# Nanobody design against a flatworm polysaccharide biosynthesis domain-containing protein

The nanobody covered a surface of helices and neighbouring loops on a polysaccharide biosynthesis domain-containing protein from Platyhelminthes. All structures and outcomes here were computed rather than measured, so any predicted effect on binding may be mistaken.

Target sequence: MPPELELCWATKAYQHAEIHFNLLCALPDTRLLKLTSLDDVIYQRFEEIFNGMELKSMDELQLKSESSKATWRDFCNEFKEKVDDFNFATLLRLDASKGYDATNTCIVPRIQFLTIEIARNRRGLNDTRTLQKYNKKIS

Starting nanobody (VHH): QVQLQESGGGLVQAGGSLRLSCAVSGITFSIANLYWYRQAPGKQRELVAIIYSDGSTYYADSAKGRFTISRDNTKNTVYLQMDNLKPEDTAVYYCNALKELYQYWGQGTQVTVSS

In silico complex, binder last:
Amino acid sequence: MPPELELCWATKAYQHAEIHFNLLCALPDTRLLKLTSLDDVIYQRFEEIFNGMELKSMDELQLKSESSKATWRDFCNEFKEKVDDFNFATLLRLDASKGYDATNTCIVPRIQFLTIEIARNRRGLNDTRTLQKYNKKIS
Amino acid sequence: QVQLQESGGGLVQAGGSLRLSCAVSGITFSIANLYWYRQAPGKQRELVAIIYSDGSTYYADSAKGRFTISRDNTKNTVYLQMDNLKPEDTAVYYCNALKELYQYWGQGTQVTVSS
């Protein structure tokens, strides 16, 4: 990838993360936050395939293992053409109790990001009060 | 190219009503989540209401019981009906569309509530 395209991608990825984090901090209860028109379908399929998956504090090495990548690839392909940019590289927080910083982010396909964050919301893992500690106020 | 245009703002007496509209183009409206925000002078922008693509809604405490968000997918328009207006509702009101975390803003419309 040319360096100027890589910089443009990085800028868009950080803007996407900022929009997401501002939403998490804006609501008193993120259980009510909806990210897509398909949240119910995405969450149902996630629960069927990834039963018992730890979402609060994720290990990047486990997430990027060959078996995990194979399972996620099949899952993500179910949403090809249903979610815009479904496989686009997206920043994901590893620890749901923290913000987007260099030690707490990894890159995943966009649908994987959406799936994990929908599940975090529904399980109450995105606690607004905790996350507001990391947020700068919107001016 | 996504465009949002707010209208319906103006000057109104306390206790009165206004209906804000926001016409949206350049995005598949039926799958977007629509937001109203407001910003009073010297204050930070705050969320007022959300209407999701499935029609479900959320209201900030300051709006609950007085404001109603709605959408018309045939006109690609989101509305904010504001009743029993108070001077503290005076602000620039912004429409915001969010399609799977891709965010688009309108230019805002001024609402002024006199006592």

Numbering runs sequentially along each chain and follows no antibody scheme. Every mutation was in the nanobody, and each step was built on, and compared with, the best design so far.

Step 1. The mutation p.Tyr58Met replaced a CDR2 ring that rested against target Pro28. The variant ranked lower and was dropped. It could not be placed on the target with confidence. Aromatic rings stack well against proline, and the starting interface may have depended on that contact.

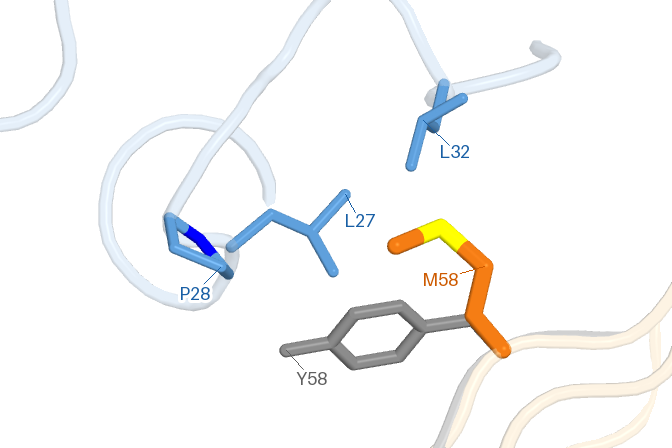
The mutation p.Tyr58Met, laid onto the earlier design's pose near target Leu27, Pro28 and Leu32, with the old side chain gray, the new one orange and target residues blue. Here and below, any dashes link polar atoms that lie close in one sampled model; some don't hold up in repeat predictions, and the text doesn't count them.

Step 2. In CDR1, p.Asn33Tyr changed a residue that only grazed target Lys34. This ranked lower and was not kept. No reliable pose emerged, perhaps because a large, rigid ring was hard to accommodate beside that target loop.

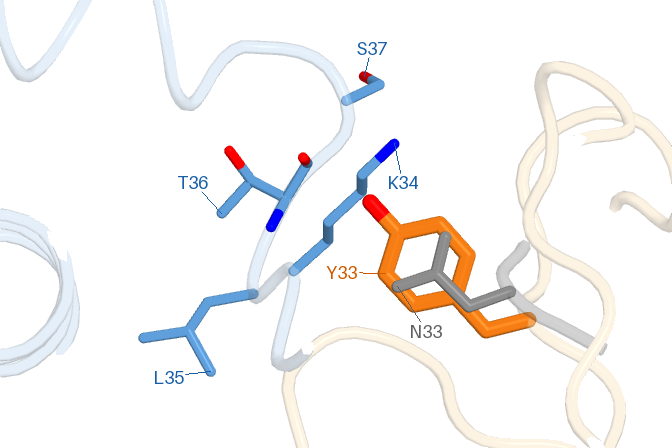
The mutation p.Asn33Tyr beside target Lys34, Leu35, Thr36 and Ser37.

Step 3. Next came p.Ile31Asp + p.Tyr52Asn. Ile31 in CDR1 had lain against target Ser37, while Tyr52 in CDR2 had brushed target Leu27, Leu32, Leu33 and Lys34. The pair ranked higher and was carried forward. Asp31 still met Ser37, and Asn52 settled against Lys34. Binder Tyr58 reached target Leu32, and binder Tyr102 hydrogen-bonded to target Arg110 but left His16. Binder Glu100 lost its bonds to Arg110. Smaller polar residues may have suited this polar loop, though neither mutation was tested alone.

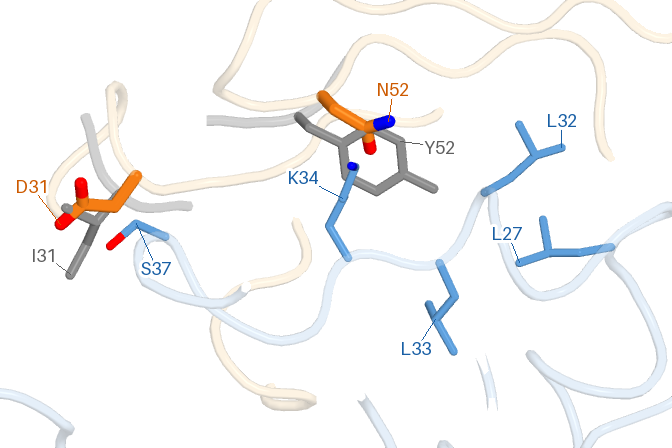
The mutations p.Ile31Asp + p.Tyr52Asn with target Leu27, Leu32, Leu33, Lys34 and Ser37.

Step 4. Before p.Tyr58Ile + p.Gln103Glu, Tyr58 contacted target Pro28 and Leu32, and Gln103 in CDR3 contacted target Ile19. The ranking was essentially unchanged, so the step 3 design stayed. Ile58 kept both partners and added target Leu27, while Glu103 remained on Ile19. Binder Ile50 also reached Leu27 and binder Glu100 gained contacts with target Val83 and Arg110, but binder Leu98 left target Leu23. Gains and losses may have cancelled.

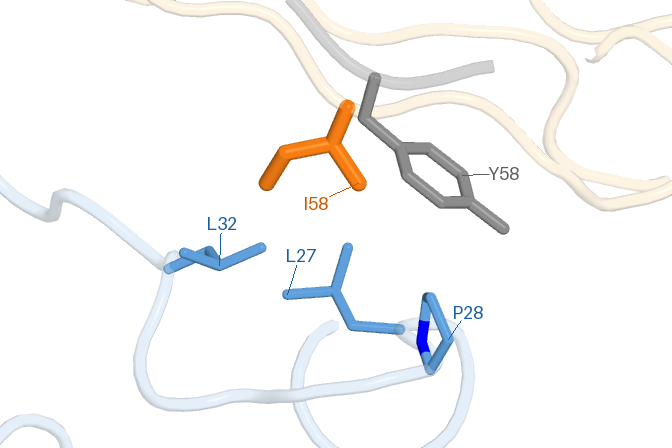
The mutation p.Tyr58Ile near target Leu27, Pro28 and Leu32.

Step 5. The CDR1 pair p.Asn33Leu + p.Tyr35His altered Asn33, which now hydrogen-bonded to the backbone of target Lys34, and Tyr35, which leaned on target Leu23. The result ranked far lower and was discarded. Its position on the target was uncertain. Leucine has no side-chain hydrogen-bonding group, and histidine offers less nonpolar surface than tyrosine, so either change could have been responsible.

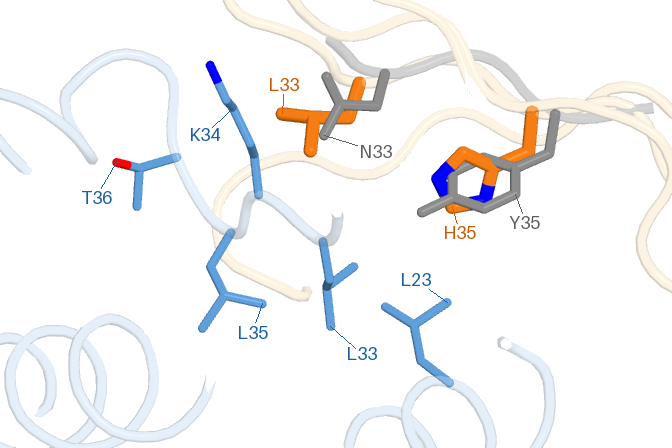
The mutations p.Asn33Leu + p.Tyr35His near target Leu23, Leu33, Lys34, Leu35 and Thr36.

Step 6. With p.Tyr58Arg, a positive side chain replaced the ring lying against target Pro28 and Leu32. The design ranked far lower and was set aside. The modelling found no dependable pose. A charged group was probably a poor match for this nonpolar patch, even with target Asp29 nearby.

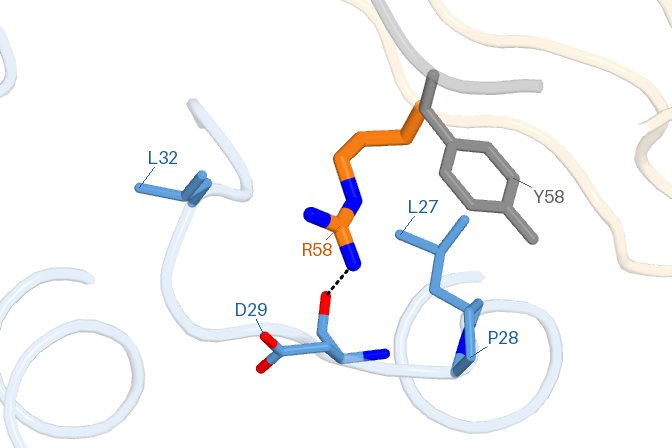
The mutation p.Tyr58Arg near target Leu27, Pro28, Asp29 and Leu32.

Step 7. The mutation p.Ser53Asp changed a CDR2 residue that had no consistent contact with the target. It ranked higher, becoming the best design so far. Asp53 formed a salt bridge with target Lys34 and touched Ser37, and neighbouring binder Asp54 came against Lys34 too. Giving the lysine an oppositely charged partner was the likely source of the gain.

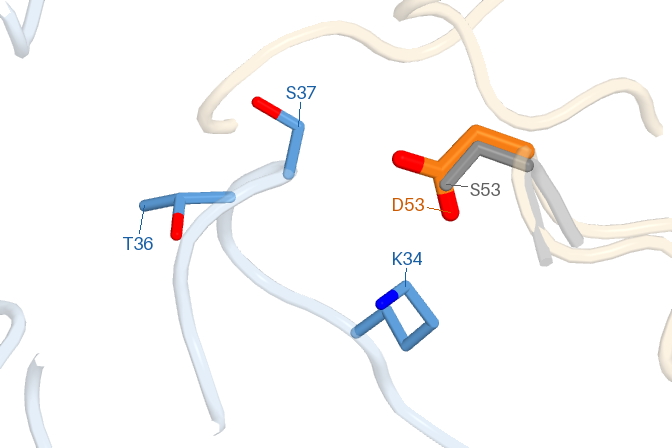
The mutation p.Ser53Asp with target Lys34, Thr36 and Ser37.

Step 8. In CDR3, p.Leu98Ile + p.Lys99Ile replaced a leucine touching target Leu23 and a lysine salt-bridged to target Asp84. A far lower ranking followed, and both were dropped. Ile98 still met Leu23, but Ile99 found no stable partner. Binder Glu100 regained its bonds to target Arg110, while binder Tyr102 traded its hydrogen bond there for simple contact. The missing Asp84 salt bridge was the likeliest cause, although the pairing prevented a firm assignment.

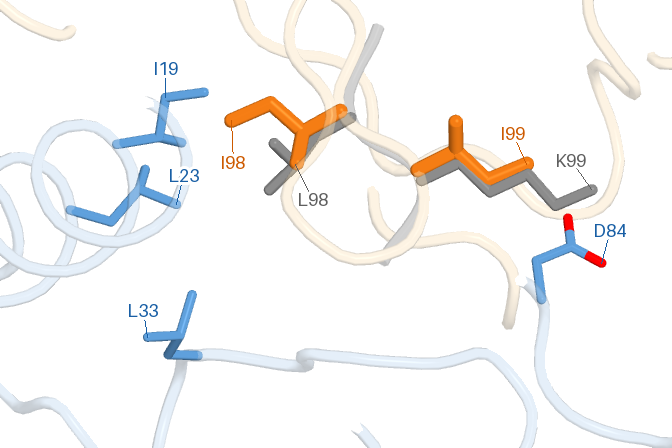
The mutations p.Leu98Ile + p.Lys99Ile with target Ile19, Leu23, Leu33 and Asp84.

Step 9. The combination p.Asp54Ala + p.Leu101Tyr involved Asp54, beside target Lys34, and Leu101, which nestled among target His16, His20, Leu35 and Phe113. It ranked far lower and was not adopted. No convincing complex was predicted. Tyrosine may have been too large for the space leucine filled, but the loss of the acid at 54 could also have explained the drop.

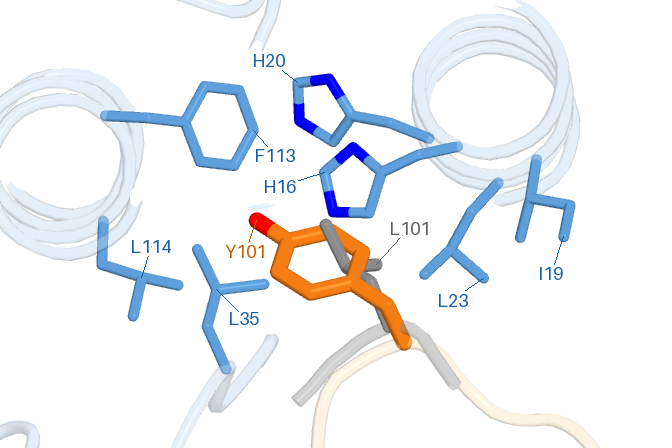
The mutation p.Leu101Tyr among target His16, His20, Leu35, Phe113 and their neighbours.

Step 10. Both mutations in p.Glu100Asp + p.Gln103Asp lay in CDR3. Glu100 had touched target Thr36 and hydrogen-bonded to the backbone of target Asp84, despite their like charges, and Gln103 had touched target Ile19. This variant ranked far lower and was left behind. Asp103 stayed on Ile19, whereas Asp100 retained only the unfavourable closeness to Asp84. The shorter acid at 100 may have kept the repulsion without reaching the compensating contacts, though Asp103 could have contributed.

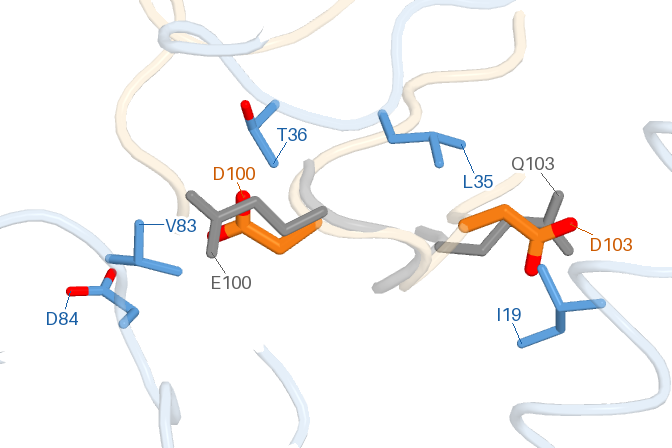
The mutations p.Glu100Asp + p.Gln103Asp near target Ile19, Leu35, Thr36, Val83 and Asp84.

Step 11. On its own, p.Asp54Thr replaced the CDR2 acid lying against target Lys34. The variant ranked far lower, so Asp54 stayed. The pose became unreliable. Negative charge near the lysine may have mattered, or aspartate may have supported the CDR2 turn better than a branched threonine. The result also meant that step 9 could not be blamed on Tyr101 alone.

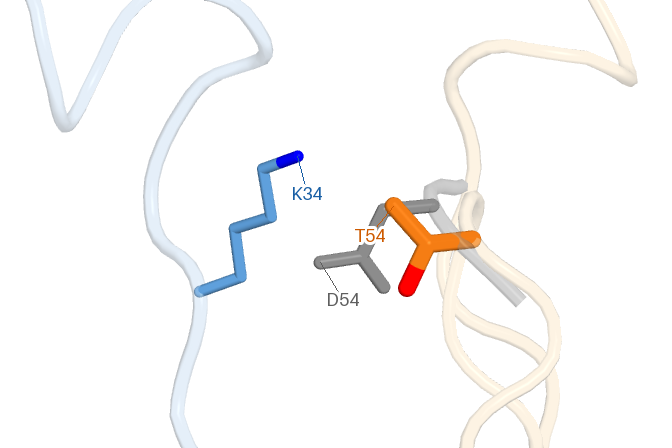
The mutation p.Asp54Thr near target Lys34.

Step 12. The mutation p.Asn33Gln lengthened the CDR1 amide that hydrogen-bonded to the backbone of target Lys34. It ranked higher and was retained. Gln33 lay against Lys34 without that hydrogen bond, and binder Asp54 drew back from the lysine. These contacts did not readily explain the gain. A flexible amide may simply have fitted where a bulky or nonpolar side chain did not.

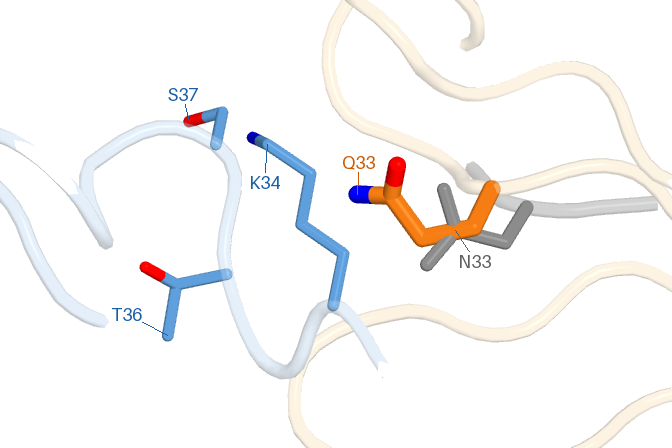
The mutation p.Asn33Gln beside target Lys34, Thr36 and Ser37.

Step 13. In p.Asp54Gln + p.Tyr58Leu, the outgoing Asp54 only skimmed target Lys34, and Tyr58 rested on target Pro28 and Leu32. Together the mutations ranked far lower and were discarded. The binder's placement was again in doubt. Since nonpolar Ile58 had been tolerated and every replacement of Asp54 had accompanied a steep fall, position 54 was the stronger suspect despite its faint contact.

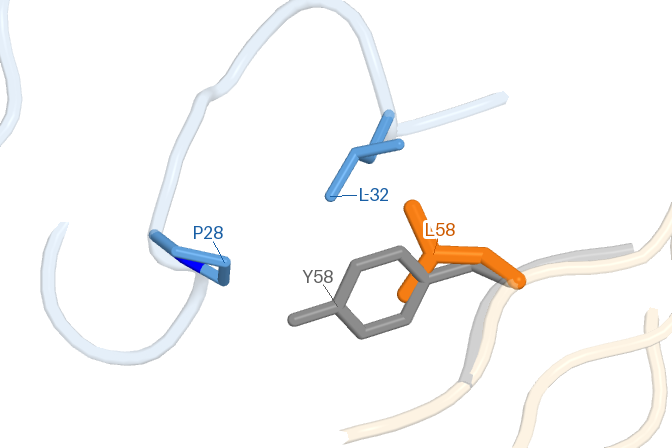
The mutation p.Tyr58Leu, laid onto the earlier design's pose near target Pro28 and Leu32.

Step 14. The pair p.Asp31Gln + p.Tyr58Met changed Asp31, which touched target Ser37, and Tyr58, still on target Pro28 and Leu32. This ranked higher and became the best design so far. Gln31 kept Ser37, while Met58 exchanged Pro28 for Leu27 and held Leu32. Binder Ile50 met target Leu27, binder Tyr35 met target Leu23, and binder Glu100 gained a backbone hydrogen bond to target Arg110. Met58 had ranked lower in step 1, so its effect probably depended on the surrounding mutations, or the gain came from Gln31.

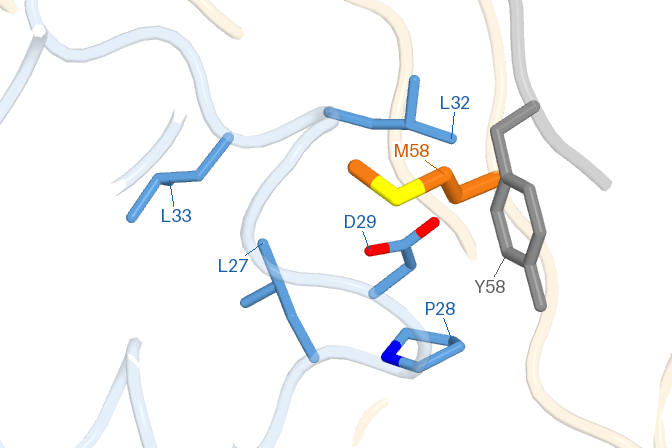
The mutation p.Tyr58Met with target Leu27, Pro28, Asp29, Leu32 and Leu33.

Step 15. In CDR3, p.Tyr102Pro replaced a tyrosine that hydrogen-bonded to target Asp85 and lay against Arg110. The design ranked far lower and was dropped. Pro102 made no lasting contact, and the pose shifted, bringing binder Leu47 onto target Leu23, Ala26 and Leu27. Binder Gln31 left target Ser37, and binder Glu100 lost hydrogen bonds to the backbones of target Leu35 and Asp84. Besides removing the tyrosine's contacts, proline probably distorted the loop.

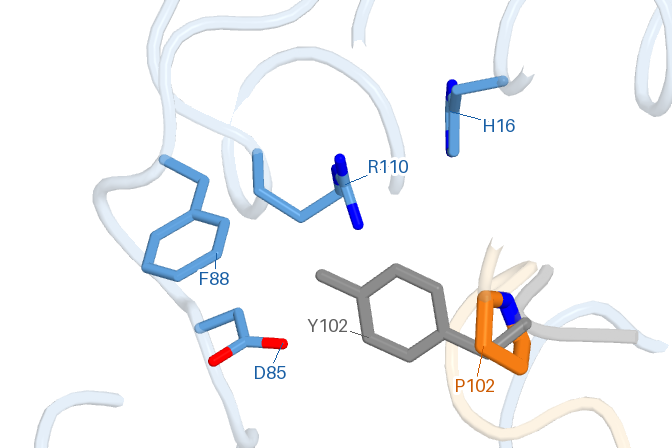
The mutation p.Tyr102Pro near target His16, Asp85, Phe88 and Arg110.

Step 16. The mutations p.Asp53Ser + p.Met58Tyr restored two starting residues. Asp53 had formed a salt bridge with target Lys34 and touched Ser37, and Met58 had contacted target Leu27 and Leu32. The reversal ranked far lower and was not kept. Ser53 only brushed Ser37, and Tyr58 returned to Pro28 and Leu32. Binder Asp54 took over the salt bridge, but binder Ile50 left Leu27, and binder Glu100 and Tyr102 each lost a contact with target Arg110. The fall agreed with step 7 on the value of Asp53, without isolating the part played by position 58.

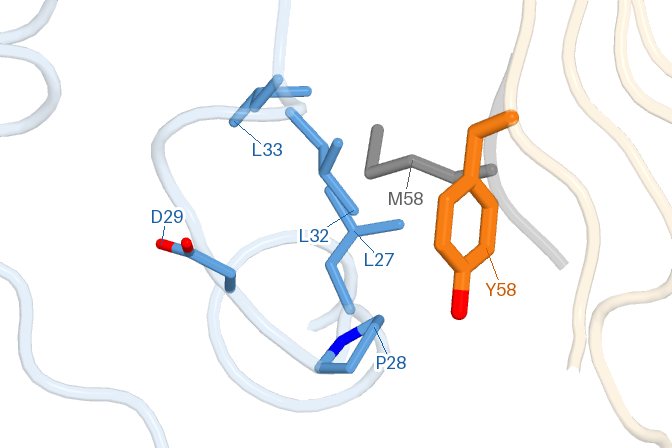
The mutation p.Met58Tyr with target Leu27, Pro28, Asp29, Leu32 and Leu33.

Step 17. Under p.Leu98Lys + p.Tyr102Phe, the residues replaced were Leu98, on target Leu23, and Tyr102, which hydrogen-bonded to target Asp85 and touched Arg110. The variant ranked lower, leaving the best design so far in place. Lys98 contacted target Ile19 and Leu23, and Phe102 kept Arg110 but had no hydroxyl for Asp85. Binder Leu47 gained target Ala26, and binder Asp54 formed a salt bridge with target Lys34. The lost hydrogen bond, the new charge beside nonpolar residues, or both may have outweighed those additions.

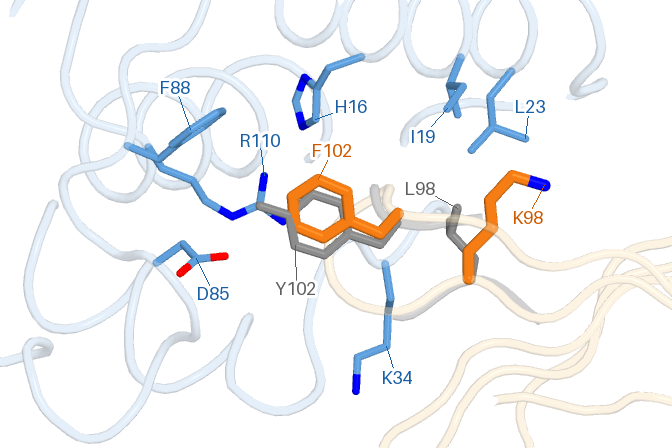
The mutations p.Leu98Lys + p.Tyr102Phe with target Ile19, Leu23, Asp85, Arg110 and nearby residues.

The best design overall came from step 14. It ranked far higher than the start, had a confidently predicted interface, and carried p.Ile31Gln + p.Asn33Gln + p.Tyr52Asn + p.Ser53Asp + p.Tyr58Met.

Final nanobody: QVQLQESGGGLVQAGGSLRLSCAVSGITFSQAQLYWYRQAPGKQRELVAIINDDGSTMYADSAKGRFTISRDNTKNTVYLQMDNLKPEDTAVYYCNALKELYQYWGQGTQVTVSS

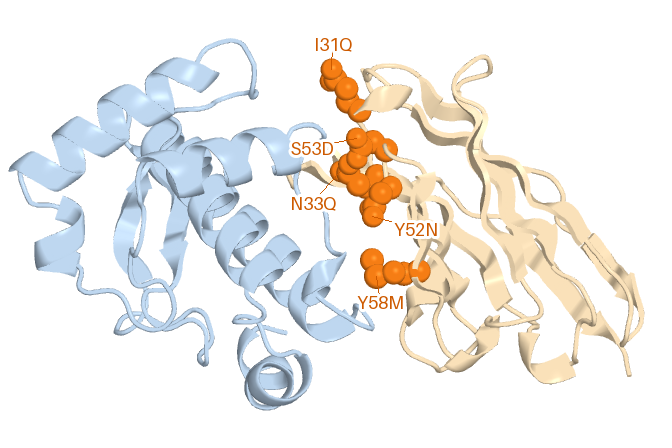
The whole final complex, with the target pale blue, the binder pale orange and the side chains that differ from the start as orange spheres.

Around target Lys34 and Ser37, the predictions favored polar and acidic binder residues. Asp53, which supplied a salt bridge, and Gln33 each helped in isolation, while Gln31 and Asn52 arrived in successful pairs. Asp54 appeared worth keeping even when it made little contact. Against target Leu23, Leu27 and Leu32, they favored largely nonpolar side chains: binder Tyr35, Ile50, Leu98 and, in the later background, Met58.

In CDR3, the predictions favored the starting residues. Binder Lys99 paired with target Asp84, Glu100 reached target Leu35, Thr36, Asp84 and Arg110, and Leu101 sat among target His16, His20, Leu35 and Phe113. Binder Tyr102 offered a hydroxyl to target Asp85 and a ring to Arg110.

The predictions argued most directly against tyrosine at binder position 33, threonine at 54, arginine at 58 and proline at 102. Paired mutations also cautioned, less conclusively, against removing the charge at 99, shortening the acid at 100, enlarging 101 or deleting the hydroxyl at 102.